Target, a bacterial ribosomal subunit interface protein: MEIKYFAKNFQLTPQIEDYIDKKINKFLRLSKRILRARVELDFDPQFRDNKNFKVEIKLEVPGKDLCAVCQAKDLPLALDGVEKKMRAQLTDYKEKFIQKRRIKKEI

Starting design, an 88-residue minibinder: QNYKEIPLSQFEQKDFTNSKEVRDNLNFLQAMGGESATPRKDGRLRINFNDGDIAIFKVIDGDLVLVEPSDDRVKDIAREGKIKFLNQ

The two are predicted to dock like this:
Amino acid sequence: MEIKYFAKNFQLTPQIEDYIDKKINKFLRLSKRILRARVELDFDPQFRDNKNFKVEIKLEVPGKDLCAVCQAKDLPLALDGVEKKMRAQLTDYKEKFIQKRRIKKEI
Amino acid sequence: QNYKEIPLSQFEQKDFTNSKEVRDNLNFLQAMGGESATPRKDGRLRINFNDGDIAIFKVIDGDLVLVEPSDDRVKDIAREGKIKFLNQ
């Protein structure tokens, strides 16, 4: 699985990519249906409440794209928030696959 | 000399940011919660983190090296970024 990284208003470096890759690969391995992942970082000192880091992850899965966004005071916290949201979406996606297969069987 | 504390998001000091390796390490520290840096003589840099931690770094041969970590959290951050420790 290939992960593409993008950054706005922030210098993206191999160290940051390696950190993100290490942190998110743990939960992305739980789904073999993920075709591609896109990670976008944004830093803006004008964001409210000193939540200056924004992380967006977009996952391409069969039939749709899943997207999660989180802002936090640093990258680790923003990634924790995105992981939590993305795990919920992946669980919902899997449940719809299982339900779809049960309906097919009955027909 | 009186060195000002500068937000890492605005840190542009020629003696430090001429090196790509140093710029990359400072960006990583900023992402991991580094808020500001105070440059010192002899290539040292004091960095304040968002949890109150403070650490001293030094530029050696164009690379940023951790000299005085405040605690294990800063050590862990440096390891994640493959930032060298002094005398390792």

The site combines a target helix carrying Q15, I16, Y19 and K22 with nearby hydrophobic residues, including F10, F43, F53 and L75. The binder meets it with helix 1 (D24, N25, N27, F28, A31 and M32), helix 2 (E80 and G81) and loop residues S9 and N50. All structures and binding changes here are computed, and none is confirmed by measurement.

## Variant 1: F28->Y

Q: Does the F28->Y variant lose affinity for the target?

A: No, predicted affinity is about the same. Either ring on helix 1 rests against target Q15 and I16, and a salt bridge appears elsewhere between binder R73 and target D74. The added hydroxyl seems tolerated without helping, so the starting design remains the running best.

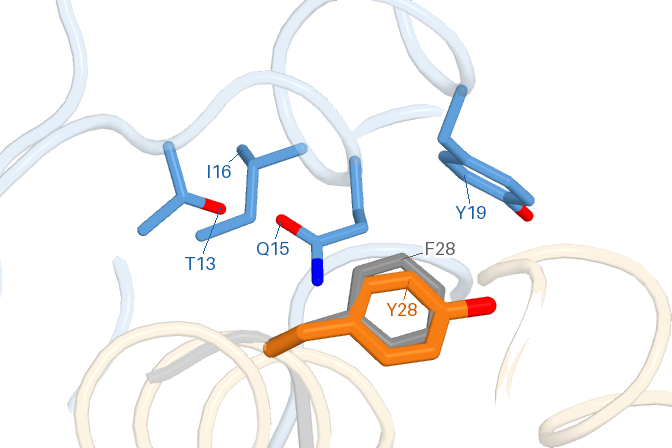
F28->Y beside target T13, Q15, I16 and Y19, with the old side chain gray, the new one orange and target residues blue. Only one of the repeated predictions is pictured each time, with dashes for its possible hydrogen bonds; a bond that most other predictions lack is treated as absent in the text.

## Variant 2: N25->K and A31->L

Q: Does pairing N25->K with A31->L affect how the binder binds?

A: It seems to: predicted binding weakens greatly. On helix 1, N25 had hydrogen-bonded to target Q15, while A31 nestled against target F10, F53 and L75. The variant cannot be placed reliably, so neither replacement can be singled out.

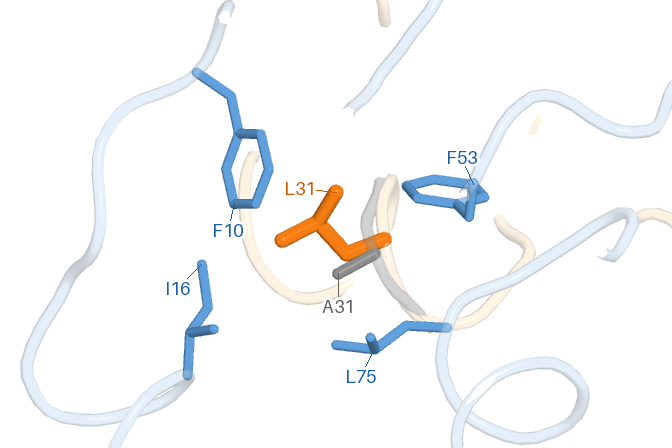
A31->L with target F10, I16, F53 and L75.

## Variant 3: A31->L

Q: With A31->L alone, does the binder become less sticky toward the target?

A: Yes, it is predicted to be less sticky. Leucine keeps the backbone hydrogen bond with target L75 and still touches F53, but trades target F10 for I16. Binder S9 and D24 lose their contacts with target F43 and T13, respectively. The larger side chain may be nudging the binder out of a snug fit.

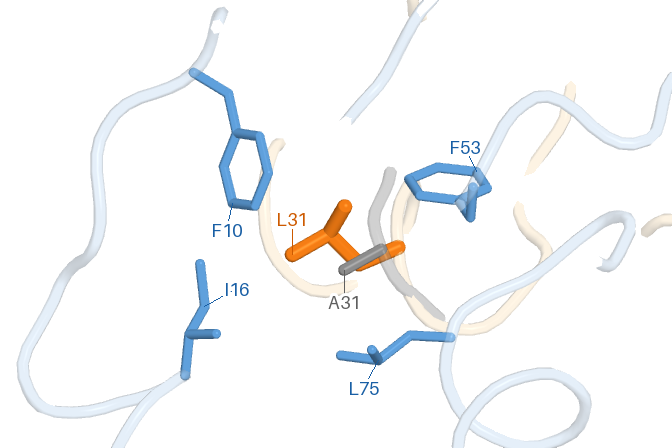
A31->L among target F10, I16, F53 and L75.

## Variant 4: D24->T and A31->L

Q: With D24->T and A31->L, is binding tightened or loosened?

A: Greatly loosened, by the look of the prediction. Binder D24, on helix 1, had leaned against target T13, but this variant has no dependable bound arrangement. Leucine at 31 is unfavorable alone, and threonine at 24 appears to compound the problem.

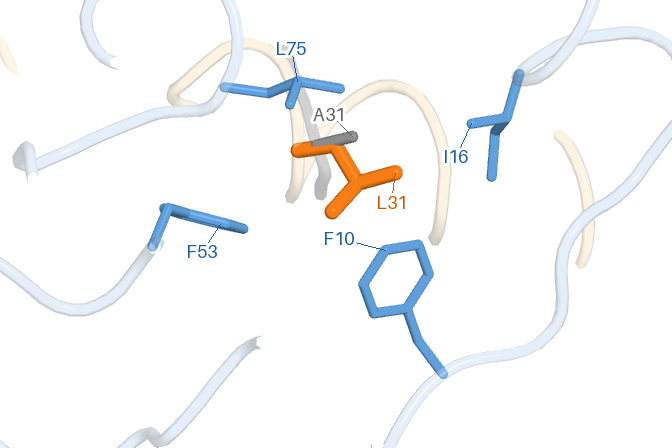
A31->L near target F10, I16, F53 and L75.

## Variant 5: G81->Y

Q: Judge the G81->Y variant: does binding to the target drop?

A: Yes, predicted binding drops sharply. The backbone of G81 on helix 2 had hydrogen-bonded to target Q15, and with tyrosine the binder's placement becomes uncertain. Glycine has no side chain, so it may permit a close approach that a bulky ring obstructs.

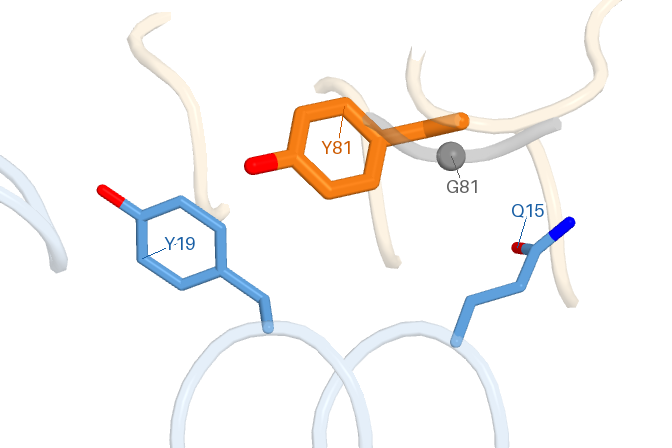
G81->Y with target Q15 and Y19.

## Variant 6: E80->Q and G81->Q

Q: Is the variant with E80->Q and G81->Q a weaker or stronger partner?

A: Weaker, according to the prediction. Binder Q80 still touches target Y19 but lacks the charge for the salt bridge to target K22. Binder Q81 contacts target Q15 without the old backbone hydrogen bond. Binder N25 also loses its bond to Q15, and binder D24 leaves target T13. Either replacement could contribute.

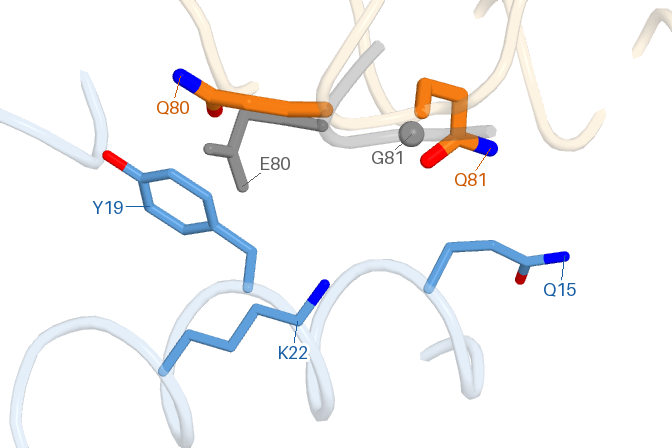
E80->Q and G81->Q with target Q15, Y19 and K22.

## Variant 7: F11->Y and Q30->L

Q: Does the variant with F11->Y and Q30->L lose affinity?

A: No, it gains predicted affinity. On helix 1, Q30 only grazed target F10, F43 and F53, whereas leucine settles against F43. A nonpolar side chain plausibly suits this aromatic patch better than an amide. Binder loop position 11 has no lasting target contact either way, though its effect cannot be separated out. Both replacements enter the running best.

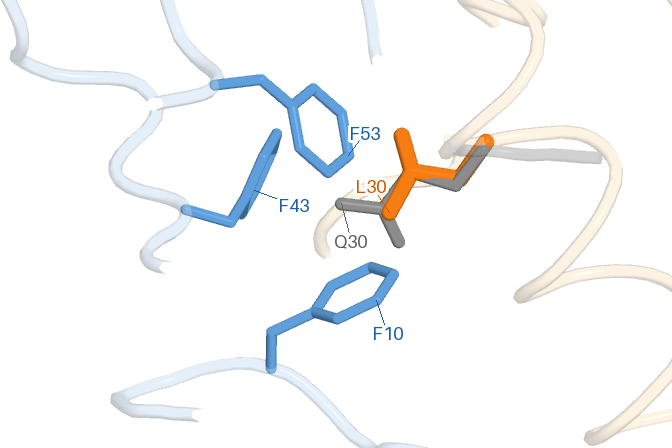
Q30->L with target F10, F43 and F53.

## Variant 8: N27->S and E80->I

Q: Tell me whether N27->S with E80->I affects binding.

A: It doesn't appear to in the prediction. On helix 1, serine keeps asparagine's hydrogen bond to the target Q11 backbone but gives up packing against target F10 and Q11. Binder I80 retains target Y19 while losing the K22 salt bridge, and binder A31 picks up target I16. The bridge may be dispensable, or the changes may cancel. Neither replacement is kept.

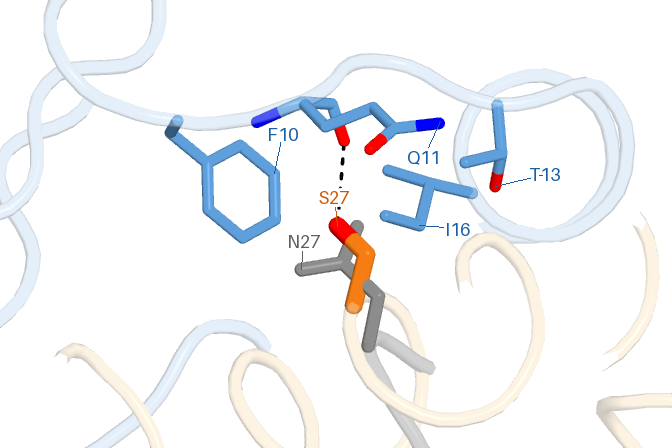
N27->S with target F10, Q11, T13 and I16.

## Variant 9: D24->L and L30->V

Q: With D24->L and L30->V, does the binder become less sticky?

A: Yes, less sticky, as modelled. Binder L24 rests on target T13, which aspartate only brushed in the running best, and V30 touches target F43 as leucine did. These contacts don't explain the loss, although the shorter valine may cover the ring less well.

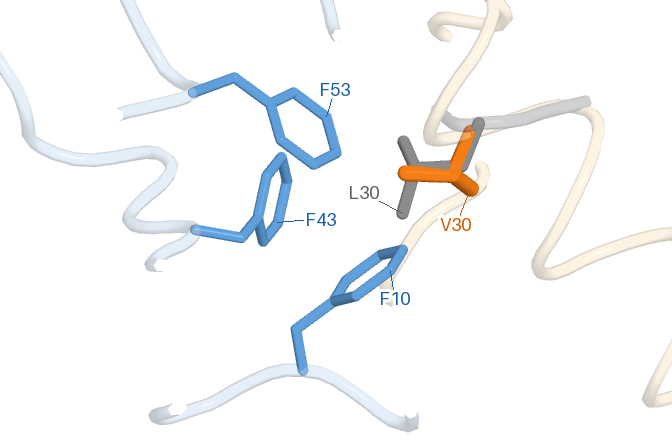
L30->V with target F10, F43 and F53.

## Variant 10: N27->F and V65->F

Q: With N27->F and V65->F, is binding tightened or loosened?

A: Tightened, the prediction suggests. Binder F27 gives up the hydrogen bond to target Q11 and lies against target F10 and I16, while binder A31 loses touch with F10. Burying a ring among hydrophobic neighbors may outweigh the lost bond. Position 65, on binder strand 4, has no stable target contact before or after, but could contribute indirectly. Both replacements join the running best.

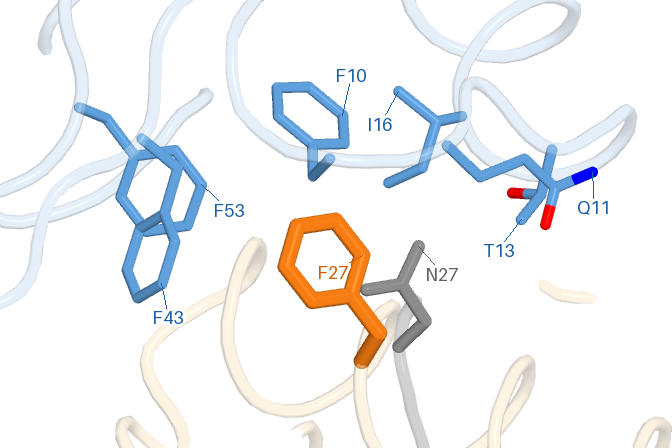
N27->F with target F10, Q11, T13, I16, F43 and F53.

## Variant 11: S9->Y and E80->M

Q: Judge S9->Y together with E80->M: does binding drop?

A: Yes, computed binding drops. Tyrosine in the binder loop lies against target F43 and P45, which serine only skimmed. Binder M80 keeps the contact with target Y19, and binder F27 adds target Q11. The extra packing leaves the decline unexplained.

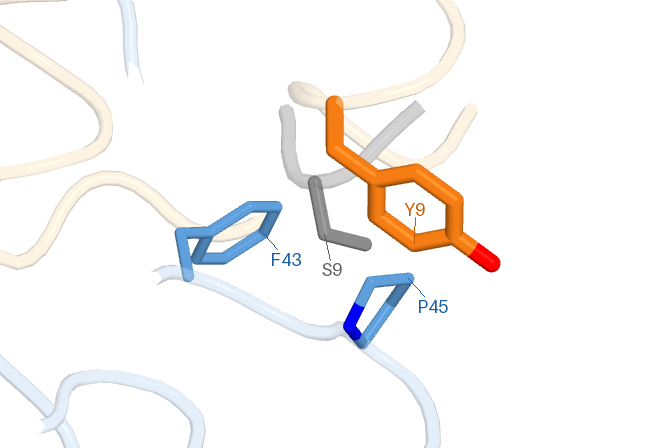
S9->Y with target F43 and P45.

## Variant 12: K82->Y

Q: Is the K82->Y variant a weaker or stronger partner for the target?

A: Much weaker, it appears from the prediction. Binder loop residue K82 hardly reached target D18. Tyrosine presses against target Q15, D18 and Y19 and hydrogen-bonds to D18 and K22. However, the binder shifts, separating its E80 from target Y19 and breaking its G81 bond to target Q15. The new contacts seem to come at the expense of a better overall fit.

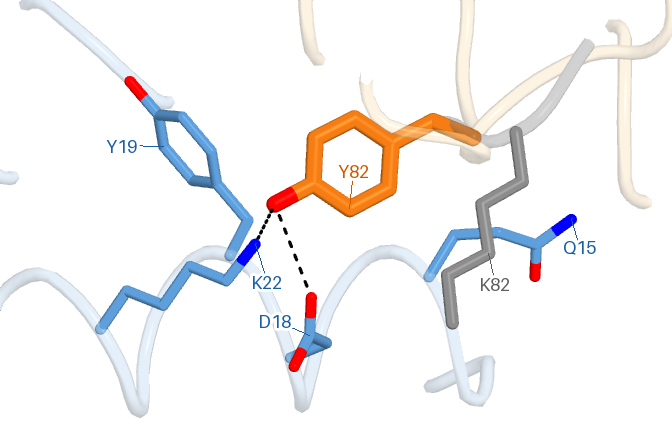
K82->Y with target Q15, D18, Y19 and K22.

## Variant 13: A31->M and M32->I

Q: Does the variant with A31->M and M32->I lose affinity?

A: Yes, much predicted affinity is lost. Binder M31 adds target F10 and I16 to alanine's contacts, and I32 keeps target Y19 and P76. Binder F28 gains target Y19 and binder K82 forms a salt bridge with target D18, while binder D24 loses target T13. The contacts alone don't explain so large a fall. Crowding at 31 would fit the leucine results, but the beta-branched isoleucine may also suit helix 1 poorly.

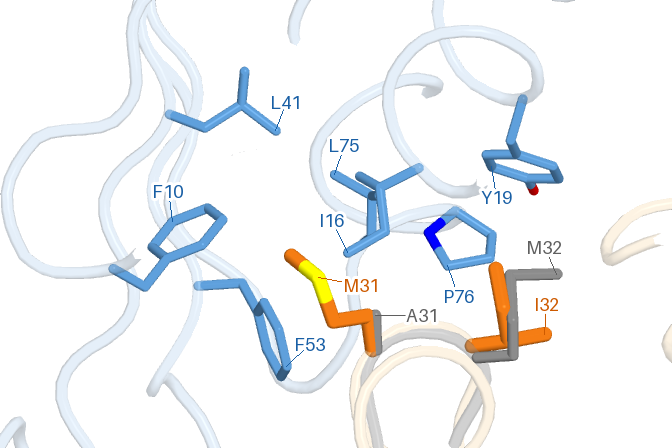
A31->M and M32->I with target F10, I16, Y19, L41, F53, L75 and P76.

## Variant 14: D24->L and L30->K

Q: Tell me whether D24->L with L30->K affects binding.

A: It seems to: modelled binding weakens severely. In the running best, binder D24 touches target T13 and binder L30 covers target F43 and F53. No trustworthy complex emerges for the variant. Burying lysine's charge against those rings is probably costly, though D24->L may share the blame.

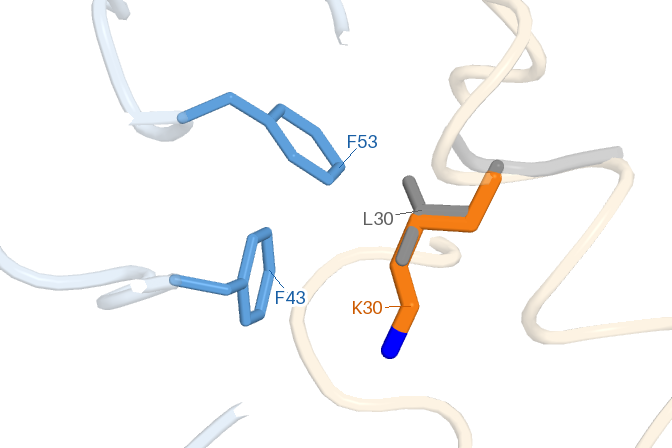
L30->K with target F43 and F53.

## Variant 15: F27->D and F28->R

Q: With F27->D and F28->R, does the binder become less sticky?

A: Yes, it is expected to be far less sticky. Binder F27 had covered target F10 and I16, and binder F28 target Q15 and I16. Where the charged replacements would sit is unclear, but they likely strip helix 1 of much of its hydrophobic face.

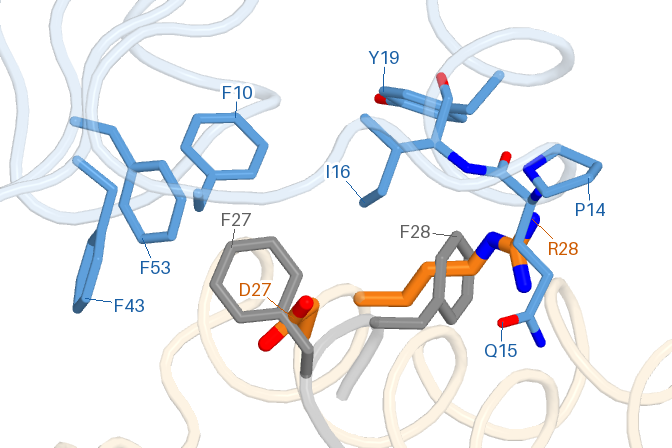
F27->D and F28->R laid onto the earlier design's pose, with target F10, P14, Q15, I16, Y19, F43 and F53.

## Variant 16: G81->M

Q: With G81->M, is binding tightened or loosened?

A: Loosened a great deal, as computed. Methionine scarcely reaches target Q15, and the backbone hydrogen bond is gone. New contacts from binder F27, F28 and M32 to target Q11, Y19 and L75, respectively, fail to compensate. Together with the tyrosine and glutamine variants, this suggests that position 81 needs glycine's small size or backbone freedom.

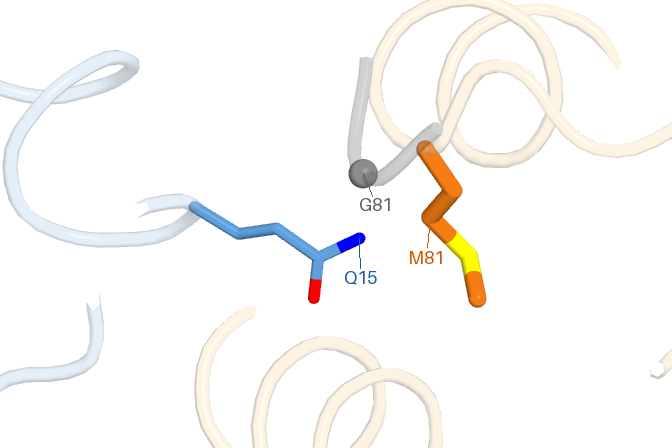
G81->M with target Q15.

## Variant 17: K14->S

Q: Judge the K14->S variant: does binding to the target drop?

A: No, predicted binding climbs. Neither lysine nor serine at this binder loop position contacts the target consistently, so the interface offers no direct explanation. An effect on loop shape or overall charge is possible. The replacement joins the running best.

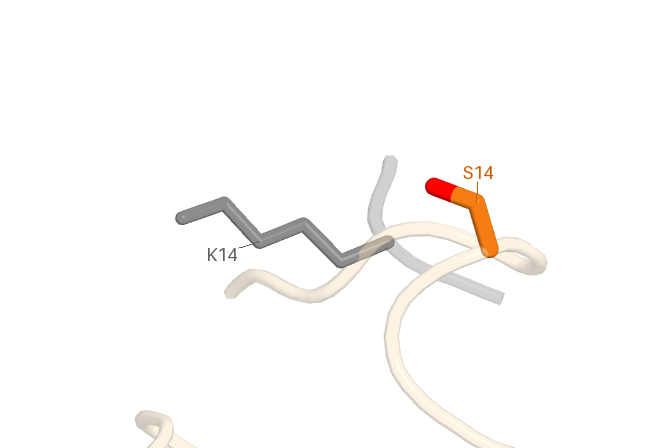
K14->S with the old binder laid onto the new pose and no target residue close enough to draw.

## The overall best

Variant 17 is the overall best, carrying F11->Y, K14->S, N27->F, Q30->L and V65->F. It is predicted to bind far better than the starting design, with a confidently modelled interface.

Final sequence: QNYKEIPLSQYEQSDFTNSKEVRDNLFFLLAMGGESATPRKDGRLRINFNDGDIAIFKVIDGDLFLVEPSDDRVKDIAREGKIKFLNQ

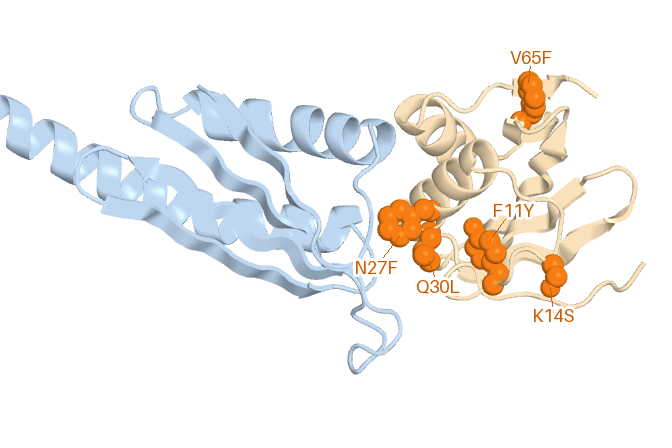
The whole final complex, with the target pale blue, the binder pale orange and side chains that differ from the start as orange spheres.

## What this target wants

The predictions favor a hydrophobic face on binder helix 1. An aromatic ring at 27 meets target F10, I16 and F43, and another at 28 meets target Q15, I16 and Y19. Leucine at 30 covers target F43 and F53, and methionine at 32 lies against target Y19 and P76. Binder F27 and L30 each arrive with a second replacement, so their individual benefit is inferred.

They also favor small residues where the binder's backbone hydrogen-bonds to the target: alanine at 31 for target L75, and glycine at 81 for target Q15. Around these, the best design keeps polar D24 against target T13, with N25 and N50 hydrogen-bonding to target Q15 and D74. Binder position 80 rests on target Y19 and apparently needs no salt bridge.

The predictions argue against bulk at binder positions 31 and 81, charges on the face formed by 27, 28 and 30, and a tyrosine at 82 that gains contacts while shifting the binder out of place.